Mutations in an antibody Fv designed against a DUF427 protein

The target is a DUF427 domain-containing protein from Paracoccaceae, and the sequence shown may represent a single domain.

Target sequence: MASDIRIRKVPGRWVVRSDGAVLAETADALELEEDTLAPIILFPREDVAMAFLDAEGREDRALGTTQHFALVDASTTTPAVAWSVETPHADAARLAGHIAFDMRKVTVERL

Starting Fv: VH: EVQLVESGGGLVQPGGSLRLSCAASEFTITDYLMSWVRQAPGKGLEWVSVIITRFQTHYADSVKGRFTISRDSSKNTLYLQMNSLRAEDTAVYYCARSRSKGPLEYWGQGTLVTVSS VL: DIQMTQPPSPLFASVGDRVTITCRASQSIDSSLAWYQQKPGKAPKLLIYKASNLQSGVPSRFSGSGSETEFTLTISSLQPDDFATYYCQQYYTYPLTFGQGTKVEIK

The predicted pose of the binder on its target:
Amino acid sequence: MASDIRIRKVPGRWVVRSDGAVLAETADALELEEDTLAPIILFPREDVAMAFLDAEGREDRALGTTQHFALVDASTTTPAVAWSVETPHADAARLAGHIAFDMRKVTVERL
Amino acid sequence: EVQLVESGGGLVQPGGSLRLSCAASEFTITDYLMSWVRQAPGKGLEWVSVIITRFQTHYADSVKGRFTISRDSSKNTLYLQMNSLRAEDTAVYYCARSRSKGPLEYWGQGTLVTVSS
Amino acid sequence: DIQMTQPPSPLFASVGDRVTITCRASQSIDSSLAWYQQKPGKAPKLLIYKASNLQSGVPSRFSGSGSETEFTLTISSLQPDDFATYYCQQYYTYPLTFGQGTKVEIK
């Protein structure tokens, strides 16, 4: 099964912020690299504030079935802030149980 | 239906410790905010603590440094470790579930903690 | 911290009365306010969230209004089951805080 992806554990403590709220923080982040795309940092689900995320849609993608999430606060809903690969294909199996964020909508940074 | 069942309350001397448990069913506790709220006999409600993730917790000033909120996802159970207990900690302790900061949509039945010489 | 203030207890009323309970926040909380009902020996029950939204399963005689700093819970026609203590609570910022409660008692 050929694949153009690489998945590795990255060093350091990583955080996701949205306008002052911390959506995630971990020392166990993964990096997904796909050949021509910017690397994606993924967070173990246990380290994500899942209570702030509403499931909104699923679709089949190259890595597997992908669940999308909106960010919900008391007065607003921001669509498509995060996603997870729920049933990853074999070469993406390490992504199971991890959440990625759209860096155009939230800040992902190493501390 | 969603259920929250507190346990671990009892009589303890001042300066003692106690660990409360809150067993959740019909939902995964790591998908929600889980809070402890207490009520002293004949008094009003006081929010005590919340856990959002293992790194994101908040406490009322009255319990900071003495109480620790935690959870065990494999047991779907919320905990409150209470150390250096004082008479004013005497209360019924409820666990409660919310989305975001609130509201507290589901509550357990409560467990009584009595701190007395 | 945001202080929540309710009128002194008890509030005396008769079955059929229109009952209003006020709640004042020490600073604006937008509409991040909940109302709870509590009967002796039982846990609180959520009635209203976001100041005016009725929780599923709550009778329509309950309603909420207000925003910013002043909020009202209304019972349009008090029923025997409505004699209880009512708490407002802000969830705008931590620490979450409750009003001291307003007990509705039979006149």

The site combines a strand around Val22 to Glu25, a short helix from Arg45 to Asp47, the stretch from Val48 to Asp54, and a loop at Val72 to Ala74. Heavy- and light-chain residues carry the prefixes H: and L:, while target residues have none. Numbering is sequential along each chain. All structures and binding effects here are computed, not measured. Each design is built from and compared with the best one so far, called the working design.

1. Glycine in place of H:Arg54 gives a far poorer predicted binder. In the starting design, this CDR-H2 arginine forms salt bridges with Asp28 and Asp47. Glycine has no side chain to pair with them, and the complex can no longer be modelled reliably. Arginine stays.

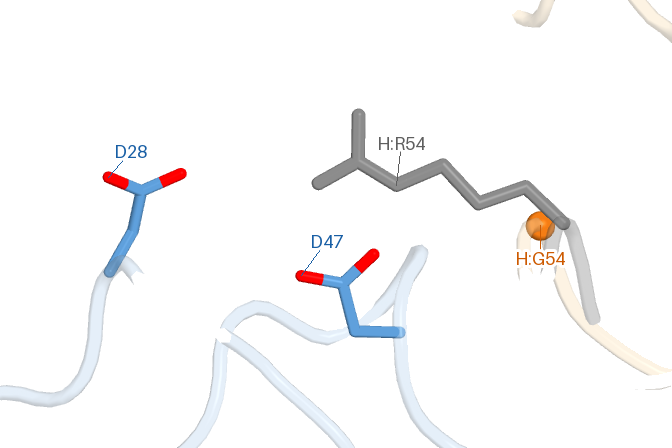
Glycine in place of H:Arg54 near Asp28 and Asp47, with the old side chain gray, the new residue orange and target residues blue. In every panel, a dashed line is a polar contact in that particular model; the description keeps to bonds found in a majority of the models.

2. Phenylalanine in place of H:Tyr32 leaves predicted affinity about unchanged. Either ring only grazes Ala51 from CDR-H1, so the hydroxyl appears to contribute little. The working design keeps tyrosine.

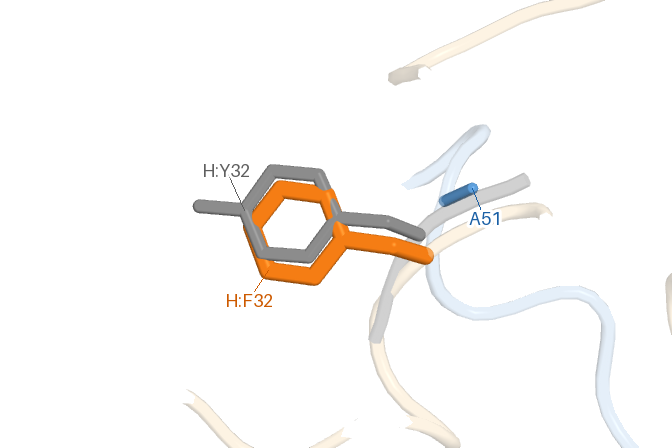
Phenylalanine in place of H:Tyr32, beside Ala51.

3. Asparagine in place of H:Ser100 is computed to be favorable. Serine in this CDR-H3 position hardly reaches Phe52. Asparagine packs against it, hydrogen-bonds to the backbone of Val72, and makes a main-chain hydrogen bond with Ala51. These gains seem to outweigh the loss of packing between H:Leu33 and Phe52. This becomes the working design.

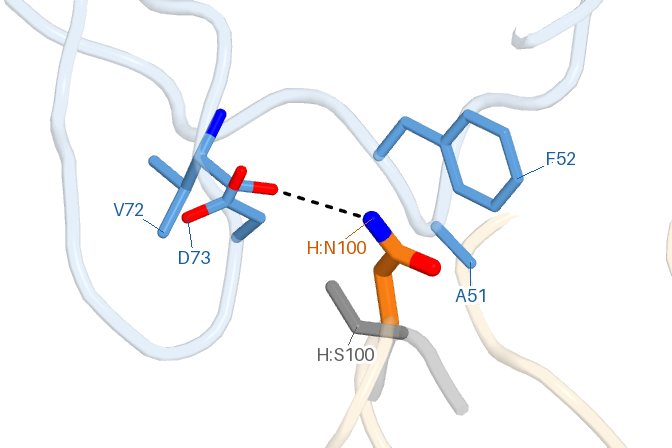
Asparagine in place of H:Ser100, with Ala51, Phe52, Val72 and Asp73.

4. With leucine in place of H:Asn100, predicted affinity falls sharply, and no dependable binding arrangement emerges. Leucine is close to asparagine in size but lacks its amide, which suggests that polarity or shape matters beside the backbone of Ala51 and Val72. Asparagine is retained.

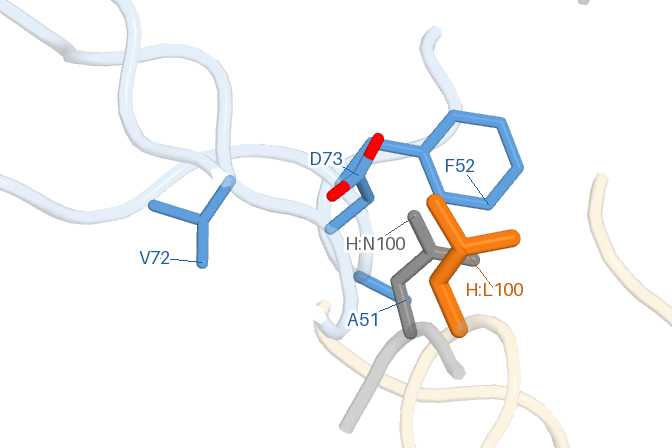
Leucine in place of H:Asn100, with Ala51, Phe52, Val72 and Asp73.

5. Tyrosine in place of H:Thr53 ranks far lower. The compact CDR-H2 threonine nestles against Asp47, Val48 and Ala49, whereas the mutant cannot be placed on the target with confidence. A large ring probably does not fit, and the mutation is dropped.

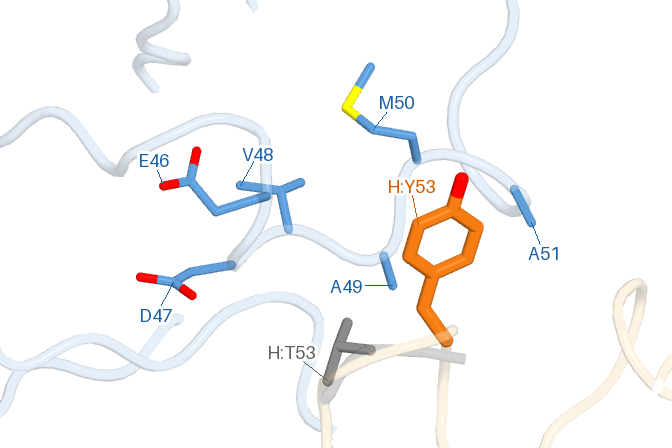
Tyrosine in place of H:Thr53, along target residues Glu46 to Ala51.

6. Phenylalanine in place of H:Asp31 is expected to hurt binding. The CDR-H1 aspartate has a salt bridge to Arg45 and a main-chain hydrogen bond to Ala51. Phenylalanine replaces these with packing on Arg45 and Met50, and H:Ser73 gains packing on Glu46. That apparently does not repay the lost polar interactions, so aspartate stays.

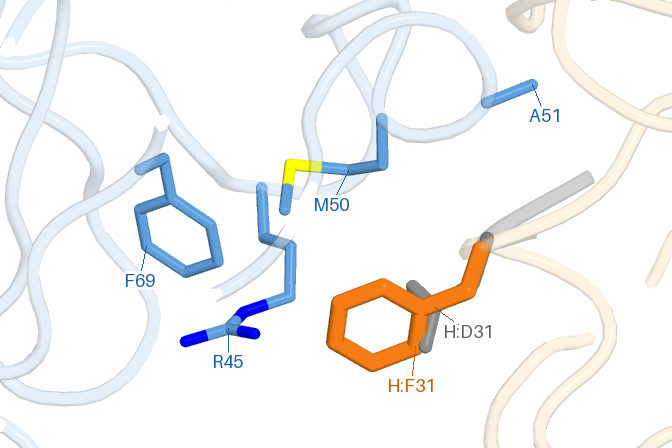
Phenylalanine in place of H:Asp31, with Arg45, Met50, Ala51 and Phe69.

7. Glycine in place of H:Phe55 is computed to be strongly unfavorable, and the modelled binding mode becomes uncertain. The ring only brushes Arg13, Glu25 and Asp47, so its contacts hardly explain so large an effect. Glycine may also make CDR-H2 too flexible. The mutation is discarded.

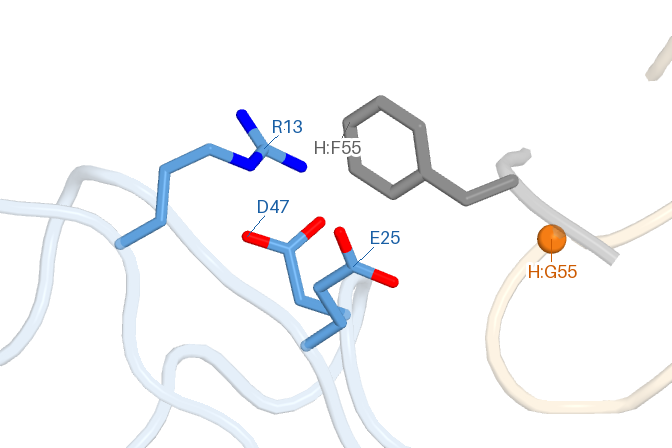
Glycine in place of H:Phe55, laid onto the earlier design's pose, near Arg13, Glu25 and Asp47.

8. Tyrosine in place of H:Phe55 makes a better predicted binder. The light contacts with Arg13, Glu25 and Asp47 become firm packing, although L:Lys50 loses its hydrogen bond to the Ala74 backbone. Tyrosine keeps the ring and adds a polar tip, which plausibly suits this charged patch. It joins H:Asn100 in the working design.

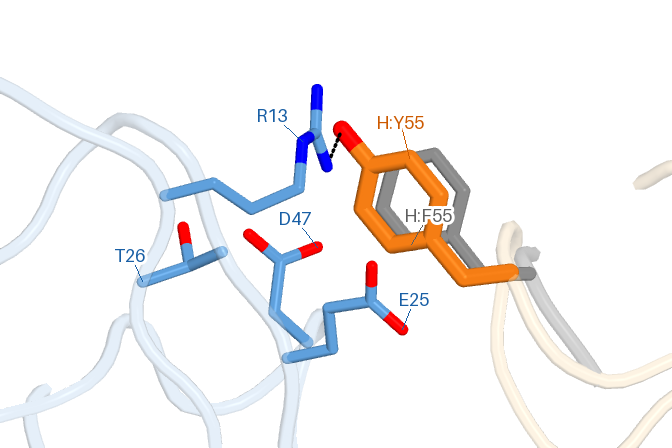
Tyrosine in place of H:Phe55, with Arg13, Glu25, Thr26 and Asp47.

9. Leucine in place of H:Asn100, now alongside H:Tyr55, ranks far lower. In this background asparagine's steady contact is packing on Phe52. Leucine keeps that and reaches Asp73, on which H:Lys101 now also packs. The added contacts do not account for the drop, though a hydrophobic group may be costly beside a carboxylate. Asparagine remains.

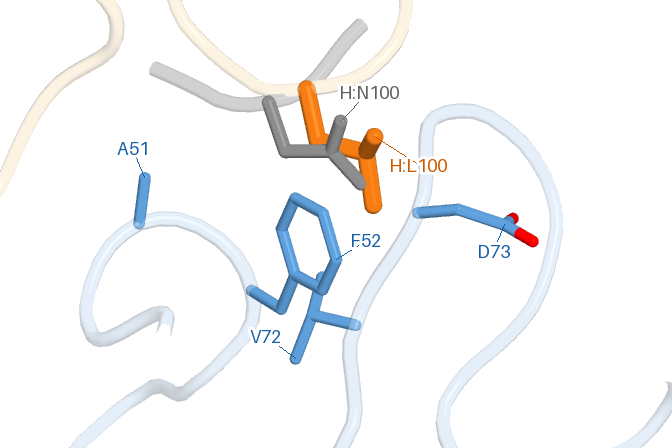
Leucine in place of H:Asn100 in the H:Tyr55 background, with Ala51, Phe52, Val72 and Asp73.

10. With histidine in place of H:Thr53, predicted affinity falls. Histidine packs on Asp47, Val48 and Ala49 as threonine does, but nearby H:Gln56 loses its packing and hydrogen bond at Val22. As with tyrosine, bulk is the likely problem, here perhaps nudging the loop aside. Threonine is kept.

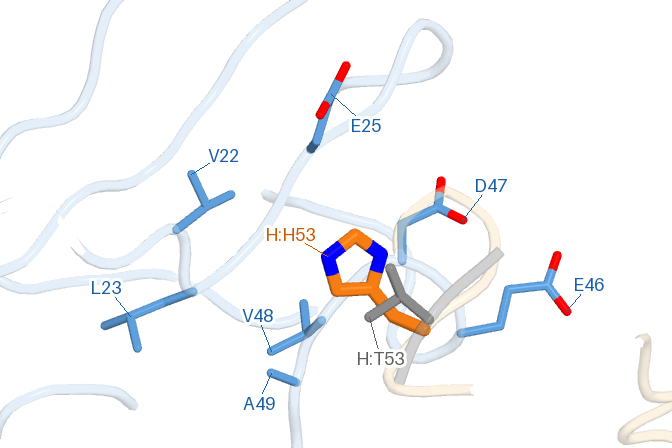
Histidine in place of H:Thr53, with Val22, Asp47, Val48, Ala49 and their neighbors.

11. Lysine in place of H:Tyr55 yields a poorer predicted binder. Packing on Arg13, Glu25 and Asp47 dwindles to a glancing contact with Glu25, and no salt bridge forms. The patch seems to favor a broad ring over a flexible positive side chain, so tyrosine stays.

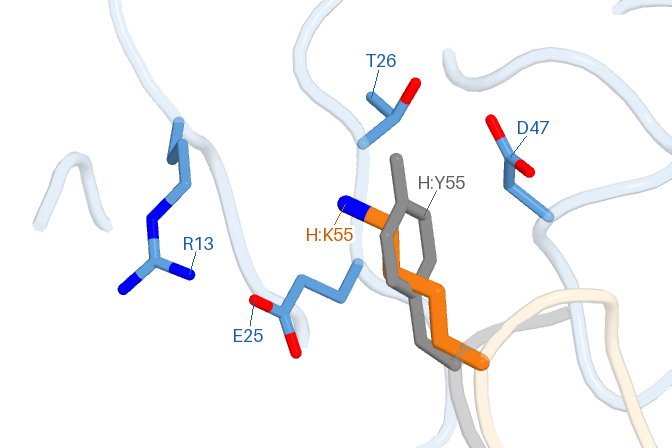
Lysine in place of H:Tyr55, with Arg13, Glu25, Thr26 and Asp47.

12. Histidine in place of H:Asp31 is expected to hurt binding badly. The Arg45 salt bridge gives way to packing on Met50, and H:Leu33 no longer packs on Ala51. Losing the negative charge probably contributes, and the mutation is not adopted.

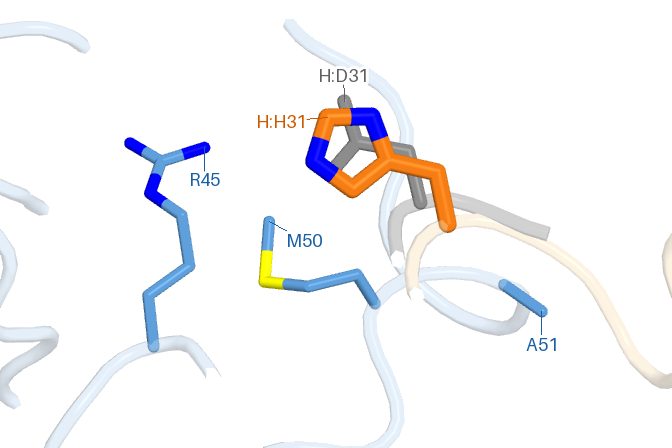
Histidine in place of H:Asp31, with Arg45, Met50 and Ala51.

13. Glutamine in place of H:Asp31 ranks lower. The neutral amide only skims Arg45, Met50 and Ala51. H:Arg99 gains a hydrogen bond to the Ala51 backbone, while H:Leu33 loses its packing on that residue. Polarity alone appears unable to replace the salt bridge, and aspartate is retained.

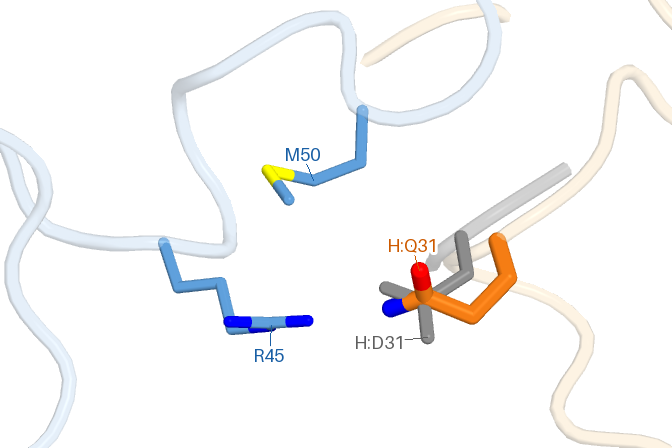
Glutamine in place of H:Asp31, with Arg45 and Met50.

14. Serine in place of H:Asn100, a return to the starting residue, is computed to be unfavorable. Packing on Phe52 disappears, and serine holds no consistent contact with the target. Together with the leucine designs, this suggests that the position needs both reach and polarity. Asparagine stays.

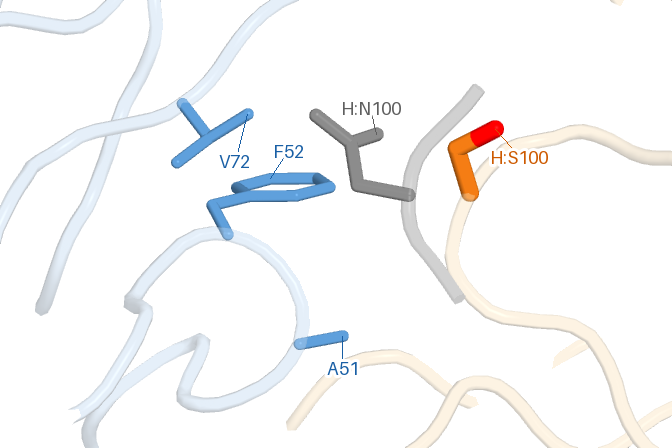
Serine in place of H:Asn100, with Ala51, Phe52 and Val72.

15. Valine in place of H:Tyr32 ranks about level with the working design. Like tyrosine, it makes only marginal contact with Ala51, so even the ring seems dispensable here. The mutation is not carried forward.

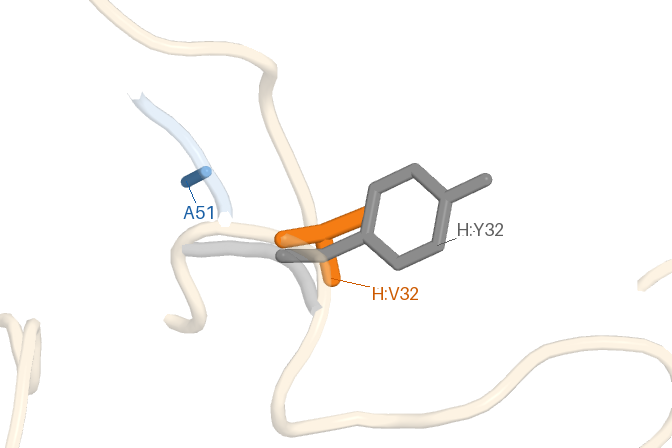
Valine in place of H:Tyr32, beside Ala51.

16. With tryptophan in place of H:Leu33, predicted affinity falls steeply. Leucine packs on Ala51 from CDR-H1, whereas the mutant has no trustworthy modelled position on the target. The indole is probably too large for the space, and leucine is kept.

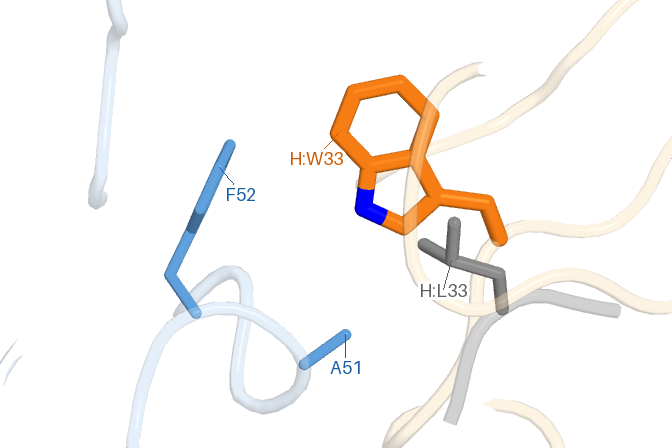
Tryptophan in place of H:Leu33, with Ala51 and Phe52.

17. Glutamate in place of H:Gln56 is computed to be roughly neutral. This CDR-H2 position loses its hydrogen bond to the Val22 backbone and most of its packing there. Meanwhile, H:Lys101 takes over packing on Phe52 from H:Asn100. The Val22 contact may be worth little, or the shift may offset its loss. Glutamine remains.

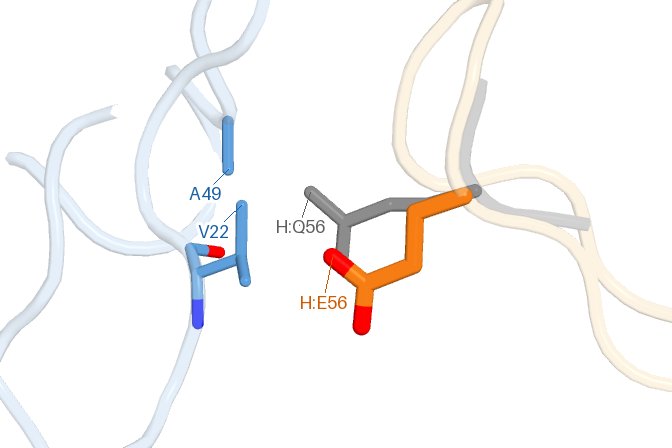
Glutamate in place of H:Gln56, with Val22 and Ala49.

18. Histidine in place of H:Lys101 ranks higher. Lysine scarcely meets Ala74, while histidine packs on Phe52, Asp73 and Ala74, and H:Asn100 gives up its packing on Phe52. A compact, polar ring plausibly suits a surface that is both aromatic and acidic. This becomes the working design.

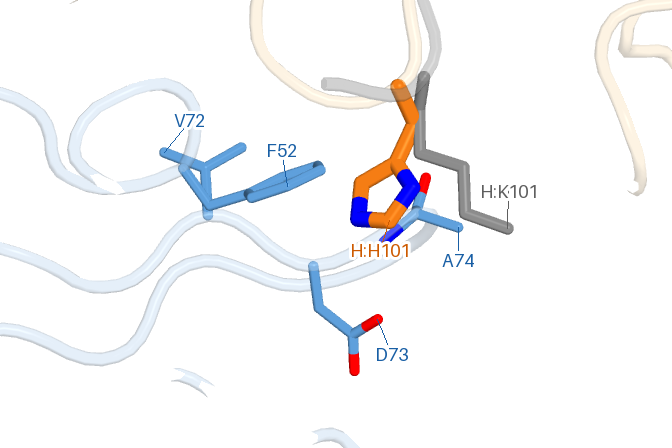
Histidine in place of H:Lys101, with Phe52, Val72, Asp73 and Ala74.

The best design overall carries H:Tyr55, H:Asn100 and H:His101. It is a far better predicted binder than the starting Fv, and its interface is modelled with confidence.

Final Fv: VH: EVQLVESGGGLVQPGGSLRLSCAASEFTITDYLMSWVRQAPGKGLEWVSVIITRYQTHYADSVKGRFTISRDSSKNTLYLQMNSLRAEDTAVYYCARSRNHGPLEYWGQGTLVTVSS VL: DIQMTQPPSPLFASVGDRVTITCRASQSIDSSLAWYQQKPGKAPKLLIYKASNLQSGVPSRFSGSGSETEFTLTISSLQPDDFATYYCQQYYTYPLTFGQGTKVEIK

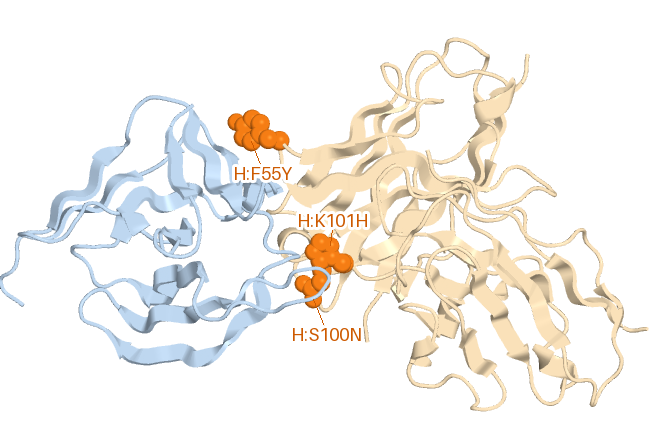
The final complex, with the target pale blue, the binder pale orange and the side chains that differ from the start as orange spheres.

The predictions favor a heavy-chain interface anchored by complementary charges: aspartate at H:31 facing Arg45, and arginine at H:54 facing Asp28 and Asp47. H:Arg99 also pairs with Asp54, H:Ile52 packs on Ala49, and framework residues H:Arg71 and H:Ser73 hydrogen-bond to Glu46, although none of these positions is tested by mutation.

Around the anchors, the predictions favor polar rings, with tyrosine at H:55 against Glu25 and Asp47, and histidine at H:101 against Phe52, Asp73 and Ala74. At H:100 they prefer asparagine, which in the final model packs on Val72 and hydrogen-bonds through its main chain to Ala51. Threonine at H:53 and leucine at H:33 appear to suit the close fit along Asp47 to Phe52. H:32 and H:56 tolerate the replacements tried.

The changes to avoid, by these predictions, are removing the charge at H:31 or H:54, placing rings at H:33 or H:53, losing the ring at H:55, and using leucine or serine at H:100.